# Fitting a nanobody to a charged site on a MerR family regulator

This site on a bacterial MerR family transcriptional regulator places glutamates beside arginines, so a binder side chain that pairs with one charge risks being repelled by its neighbour.

Target sequence: MRYFTISELAQEFDVSTRTIRYYEERGLLSPIRTESGQRLYPKKERAKLKLILRGKRFGFSLEEIHDMIALFDEDRTGRKQLEKTIEYGRRKLKEVSERIDDLLQLKAEMEALLFDGVGRNGKSVCCFEPTA

Starting nanobody: EVQLVESGGGVVQPGGSLRLSCAASGFTFSNYDMSWVRQAPGKGPEWVSSITSKGSVTYYADSVKGRFTISRDNSKNTLYLQMNSLRPEDTALYYCAREDEDDDYYKDKSSQGTLVTVSS

This is the structural model for those sequences.
């Protein structure tokens, strides 16, 4: 089974070890400790860190990210719990999709402003020179 | 400078209890994970327990699970170890350590420790 040290994760994801320990404190990550007391992160915890950092990149709150991590960690002990987990996951996917759409719209608006600015300066050469 | 001062050790009978304290100074205690380490006579260091900087997550060596409880009070810059159901093999010099942020090793050699002796 593949395990990662805190330093390996920090280097892989370009974050500080303090950031990773902060997520542990917040209940988002659950490393194990060796017999010598060193933190080790199973493959599942590495996947959770990737999800946390992706969510932060796109502007999700830590509370929203915690909810997404809870789906990843949820212990399914019965049919009603499984059904709730699926329903919750679908709602969270819809929320994520909506944020993606918002970002795509923002990107298009920014591109239009830059293109409009370039178009005015590059094509519609002002045939008159406004004087100070 | 970083200083860690342990207290609360002593001599107890098997099945007894002790509470160790570690007073920290010279650094922002609430920013660091802390550990208890013990060293029995003629043996190398043995990790016992760790606690995260805000106290929300605790870890224990298998040999002490269910018997020892680590805690901290960040307002008093103090780390604790409640030791219950003590056994002769718990006899050791106990010291606290600040965890290294970069590689998770604790290499703090500034403390003298507190001696726990469990004997009938």
């Amino acid at each position: 089974m593949r395990y990662f040290t805190i330093s390996e994760l920090a280097q892989e994801f370009d974050v500080s070890t303090r950031t990773i320990r902060y997520y542990e404190e917040r209940g988002l990550l659950s490393p194990i400790r060796t017999e010598s007391g060193q933190r080790l992160y199973p493959k599942k915890e590495r996947a959770k860190l990737k999800l946390i950092l992706r969510g932060k990149r796109f502007g999700f709150s830590l509370e929203e990210i915690h909810d997404m991590i809870a789906l990843f960690d949820e212990d399914r002990t019965g049919r009603k719990q499984l059904e709730k987990t699926i329903e919750y996951g679908r709602r969270k996917l819809k929320e994520v999709s909506e944020r993606i759409d918002d970002l795509l719209q923002l990107k298009a608006e920014m591109e239009a402003l830059l293109f409009d600015g370039v178009g005015r300066n590059g094509k519609s050469v002002c045939c008159f020179e406004p004087t100070a | 400078e970083v200083q860690l001062v342990e207290s609360g050790g002593g001599v107890v009978q098997p099945g007894g209890s002790l509470r160790l304290s570690c007073a920290a100074s010279g650094f922002t205690f609430s920013n660091y994970d802390m550990s208890w380490v013990r060293q029995a006579p003629g043996k190398g260091p043995e990790w016992v327990s760790s606690i995260t900087s805000k106290g929300s997550v605790t870890y224990y060596a298998d040999s002490v699970k269910g018997r020892f409880t680590i805690s901290r009070d960040n307002s008093k810059n103090t780390l604790y170890l409640q030791m219950n159901s003590l056994r002769p093999e718990d006899t050791a010099l106990y010291y606290c350590a600040r965890e290294d942020e970069d590689d998770d090793y604790y290499k703090d050699k500034s403390s003298q420790g507190t001696l726990v002796t469990v004997s009938s």

All structures and outcomes here are computed predictions, untested by experiment. Numbering is sequential along each chain, not by an antibody scheme. Each step modifies the template, meaning the best design so far.

## The acidic helix and neighbouring arginines

Step 1 is K54W+S56M+E99D. Binder Lys54 and Ser56 hydrogen-bond to target Glu25, while Glu99 pairs with target Arg33 and Arg39. The key point is that the combination strengthens the predicted interaction, and it becomes the template. Trp54 adds packing against target Tyr22, both backbone bonds to Glu25 persist, and Asp99 pairs only with Arg33. The aromatic contact plausibly helps, though no substitution is isolated.

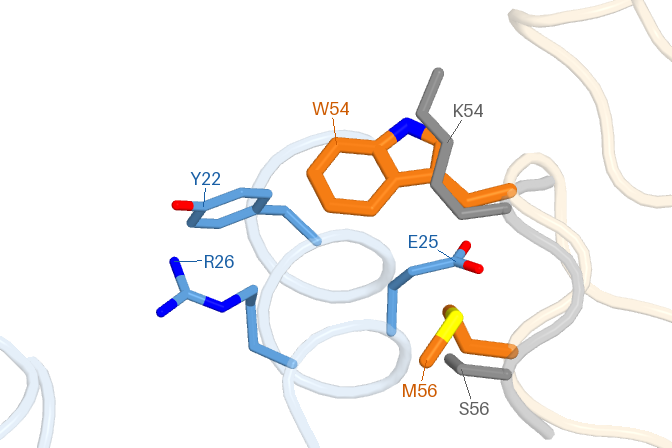
K54W+S56M near target Tyr22 and Glu25, with old side chains gray, new ones orange and target residues blue. Only one of the repeated predictions is pictured each time, with dashes for its possible hydrogen bonds; a bond that most other predictions lack is treated as absent in the text.

Step 2 is D33Y+T52K+D103W. Binder Asp33 pairs with target Arg33 and Arg39, Thr52 contacts target Glu24 and Glu25, and Asp103 hydrogen-bonds to target Ser7. Predicted engagement is greatly reduced relative to the template. No reliable pose emerges, so crowding of polar contacts by larger side chains is only a possible cause.

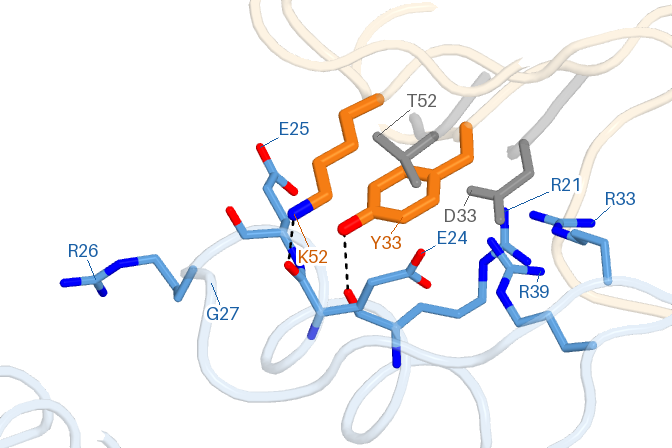
D33Y+T52K near target Glu24, Glu25, Arg33 and Arg39.

Step 3 is S50T+Y105I+Y106F. Binder Ser50 and Tyr106 graze target Arg33 and Ser36 respectively, and Tyr105 rests against target Gln38. The binder bearing these substitutions is predicted to engage more tightly than the template, and replaces it. Thr50 now lies against Arg33, while Ile105 and Phe106 only skim Ser36. Threonine's extra methyl may improve the fit, but its share is unknown.

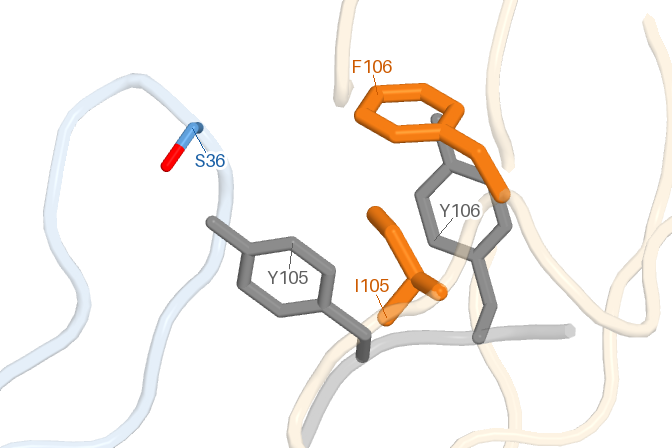
Y105I+Y106F near target Ser36, with the old binder laid onto the new pose.

Step 4 is S53N+W54A+Y59L. Binder Ser53 hydrogen-bonds to target Glu25, Trp54 covers target Tyr22 and Glu25, and Tyr59 lies against target Glu24 and Arg33, hydrogen-bonding to the former. When these substitutions enter the template, predicted binding declines sharply. The variant cannot be placed with confidence; removing two interface rings may cost too much packing.

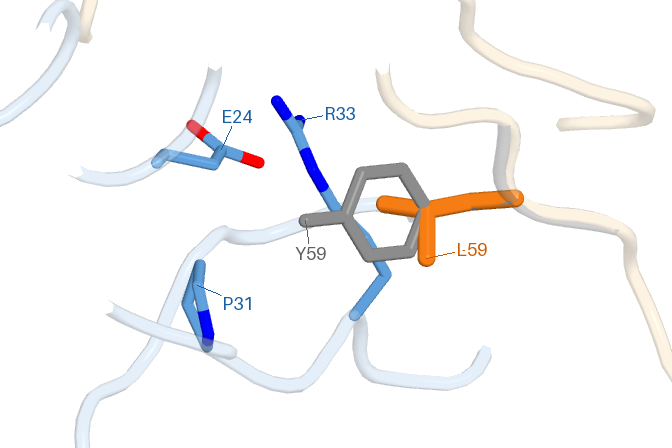
Y59L near target Glu24 and Arg33, overlaid on the template's pose.

Step 5 is T52V+Y59I+F106D. Binder Thr52 and Tyr59 hydrogen-bond to target Glu25 and Glu24 respectively, and Phe106 brushes target Ser36. In brief, the prediction is far worse. The pose is uncertain, but losing two hydroxyls that suit the target's carboxylates is a plausible cause.

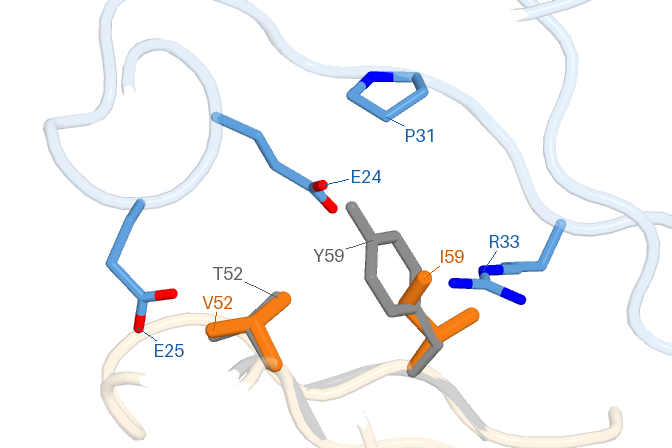
T52V+Y59I near target Glu24, Glu25 and Arg33, overlaid on the template's pose.

Step 6 is W54L+V57P+E101L. Binder Trp54 contacts target Tyr22, Val57 lightly touches the two target glutamates, and Glu101 hydrogen-bonds to target Thr17. The main finding is a much weaker predicted interaction. No dependable pose results; proline may distort the backbone, while the leucines lack the original ring and carboxylate.

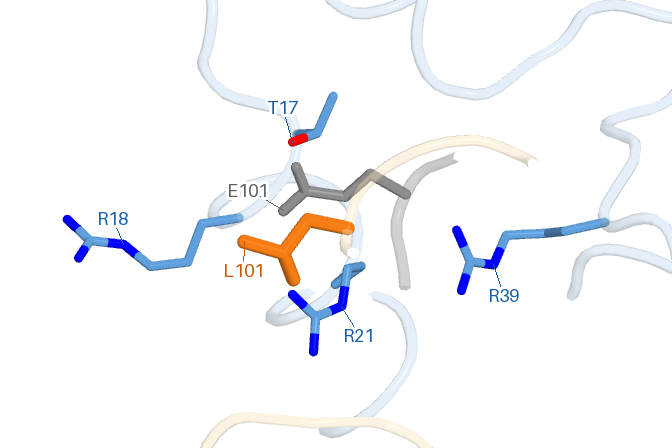
E101L near target Thr17 and Arg21, overlaid on the template's pose.

Step 7 is W54R alone, replacing the binder ring that meets target Tyr22 and Glu25. The effect on modelled engagement is a reduction. Arg54 keeps the Glu25 contacts but, like the original lysine, lacks packing with Tyr22. This suggests that aromatic surface is worth more here than positive charge.

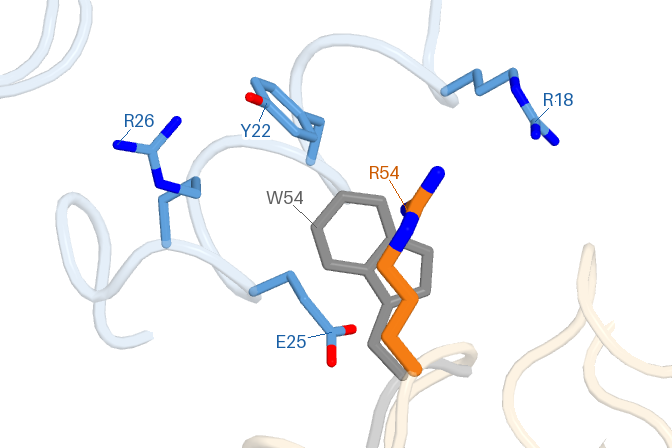
W54R near target Tyr22 and Glu25.

## The arginine cluster

Step 8 is F29M+N31F+D99E. Binder Phe29 has no lasting target contact, the Asn31 backbone bonds to target Arg21, and Asp99 pairs with target Arg33. This binder is expected to engage less tightly than the template. Met29 remains out of contact, Phe31 only grazes target Arg18 and Arg21, and packing against target Thr17 and Gln38 is lost elsewhere. Glu99 reaches both target Arg33 and Arg39, apparently without offsetting those losses.

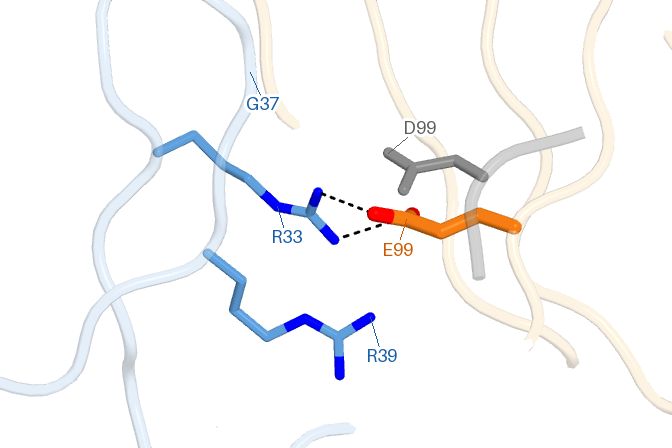
D99E near target Arg33 and Arg39.

Step 9, D33E, lengthens the binder aspartate that bridges target Arg21, Arg33 and Arg39 close to target Glu24. With this substitution, predicted binding falls steeply. Glu33 stays near the like-charged Glu24 but loses Arg21, as does the backbone of binder Asn31. The longer acid probably sits poorly among these charges.

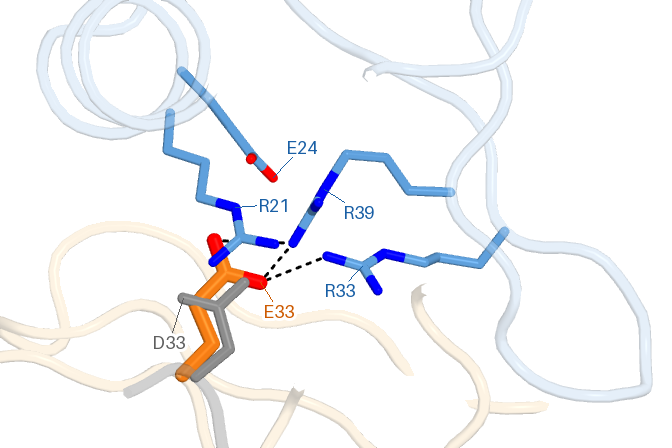
D33E among target Arg21, Glu24, Arg33 and Arg39.

Step 10, D33Q, replaces the same arginine-bridging aspartate with an amide. In a word, the prediction is neutral, and the template stays. Gln33 rests against target Arg21 and hydrogen-bonds to target Glu24 and Arg33, so new bonds and relieved repulsion may balance the lost salt bridges. Because glutamine matches glutamate in length, size alone is unlikely to explain step 9.

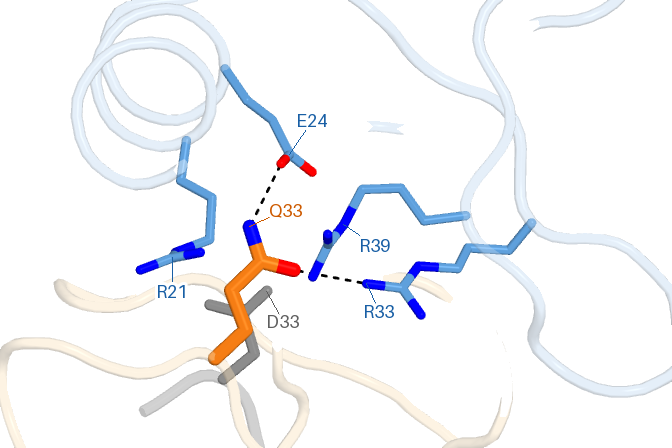
D33Q among target Arg21, Glu24, Arg33 and Arg39.

## The target's strands and adjoining helix

Step 11 is Y59F+D103P+F106L. Binder Tyr59 hydrogen-bonds to target Glu24, Asp103 contacts target Gln38 and pairs with target Arg39, and Phe106 skims target Ser36. The central result is a greatly weakened predicted interaction. Without a trustworthy pose, the missing hydroxyl and a proline-constrained loop are both candidate causes.

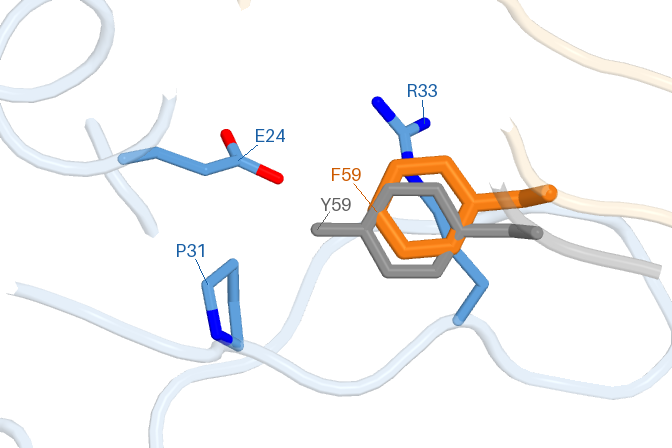
Y59F near target Glu24 and Arg33.

Step 12 is Y32F+D103I+I105M. Binder Tyr32 and Ile105 brush target Arg21 and Ser36 respectively, while Asp103 pairs with target Arg39. Computed engagement is comparable to that of the template, which is retained. Phe32 and Met105 remain marginal and Ile103 loses contact, but binder Asp99 and Glu101 pick up Arg39, and Glu101 settles against Arg21. These gains may compensate.

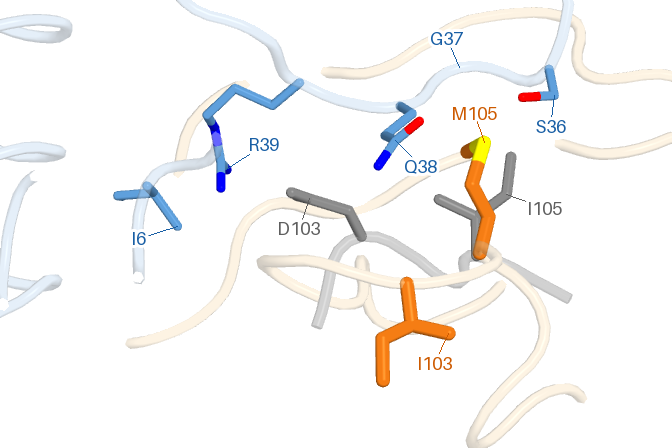
D103I+I105M near target Ser36, Gln38 and Arg39.

Step 13 is Y32E+S53R+Y59Q. Binder Tyr32 grazes target Arg21, while Ser53 and Tyr59 hydrogen-bond to target Glu25 and Glu24 respectively. The resulting binder is predicted to engage far less tightly. Glu32 remains peripheral, and Arg53 loses the side-chain bond to Glu25 while approaching target Arg18 and Arg21. Gln59 bonds to target Arg33 and the Pro31 backbone instead of Glu24. Charge repulsion and lost ring packing may both contribute.

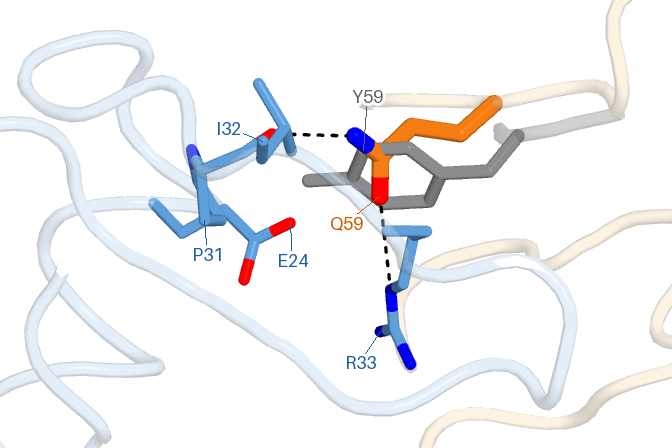
Y59Q near target Glu24, Pro31 and Arg33.

Step 14, D104T, replaces a binder aspartate with no persistent target contact. When it is introduced, predicted binding improves, and the variant becomes the template. Thr104 merely brushes target Ser36, but binder Asp99 and Glu101 gain target Arg39, and Glu101 meets target Arg21, while Asp103 leaves target Gln38. The benefit may be indirect, through loop shape. However, the same gains accompany the neutral step 12, so contacts do not fully explain it.

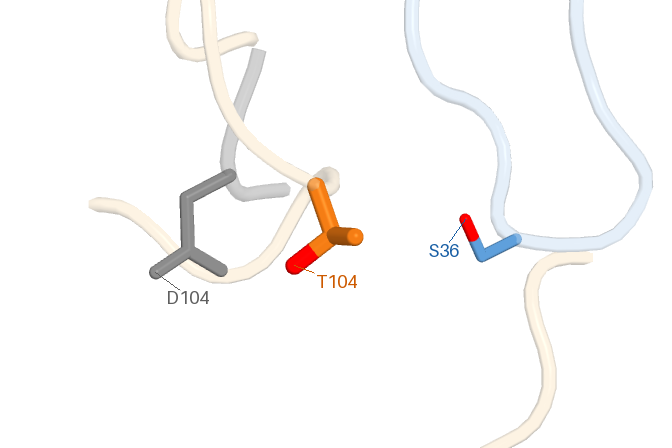
D104T near target Ser36.

Step 15, Y59N, changes only the binder tyrosine lying against target Glu24 and Arg33. Put briefly, the prediction is much worse. No credible pose remains, suggesting that a short amide cannot supply the ring's packing or the hydroxyl's reach.

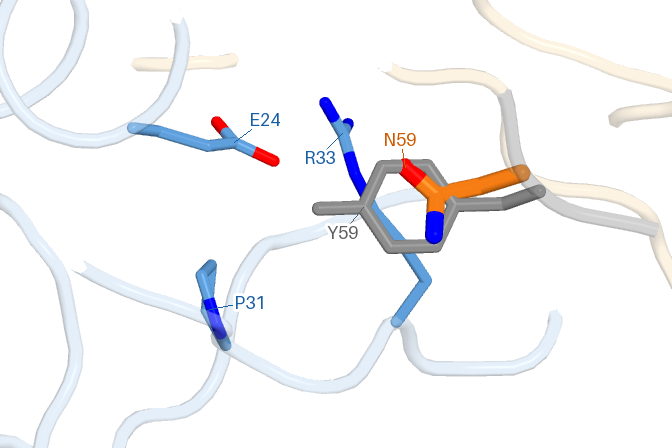
Y59N near target Glu24 and Arg33, overlaid on the template's pose.

Step 16 is D33V+S53Y+D99Q. Binder Asp33 and Asp99 pair with the target's arginine cluster, and Ser53 hydrogen-bonds to target Glu25. The essential result is that the modelled interaction weakens severely. The pose is unresolved; removing both acids may leave the arginines without partners, and tyrosine may crowd Glu25.

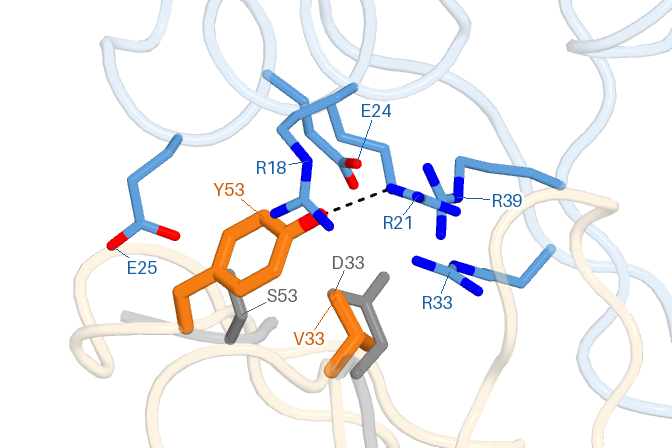
D33V+S53Y near target Arg21, Glu25, Arg33 and Arg39, overlaid on the template's pose.

## The whole interface

The best design is the template from step 14, carrying S50T+K54W+S56M+E99D+D104T+Y105I+Y106F. It is predicted to be far better than the start, with moderate confidence in its interface.

Final sequence: EVQLVESGGGVVQPGGSLRLSCAASGFTFSNYDMSWVRQAPGKGPEWVSTITSWGMVTYYADSVKGRFTISRDNSKNTLYLQMNSLRPEDTALYYCARDDEDDTIFKDKSSQGTLVTVSS

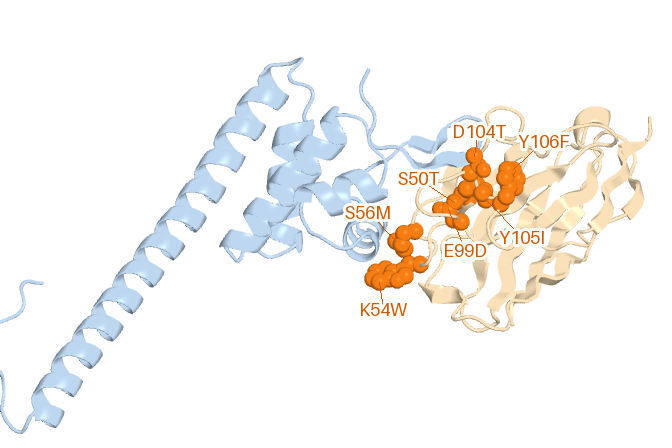
The final complex, with the target pale blue, the binder pale orange and side chains that differ from the start as orange spheres.

Along the target's acidic helix, the predictions favor binder Tyr59 against target Glu24 and Arg33, and binder Trp54 against target Tyr22; single substitutions support both. Small hydroxyl side chains at binder positions 52 and 53 appear to suit target Glu25, and Thr50 to suit target Arg33, though these are tested only in combinations.

Facing target Arg21, Arg33 and Arg39, the predictions favor aspartate at binder position 33, with glutamine tolerated, in a design that also holds Asp99 and Glu101. Threonine is preferred to aspartate at binder position 104. The binder changes to avoid are replacing Tyr59 or Trp54, placing glutamate at 33 and, less certainly, putting bulky or positive side chains at 52 and 53.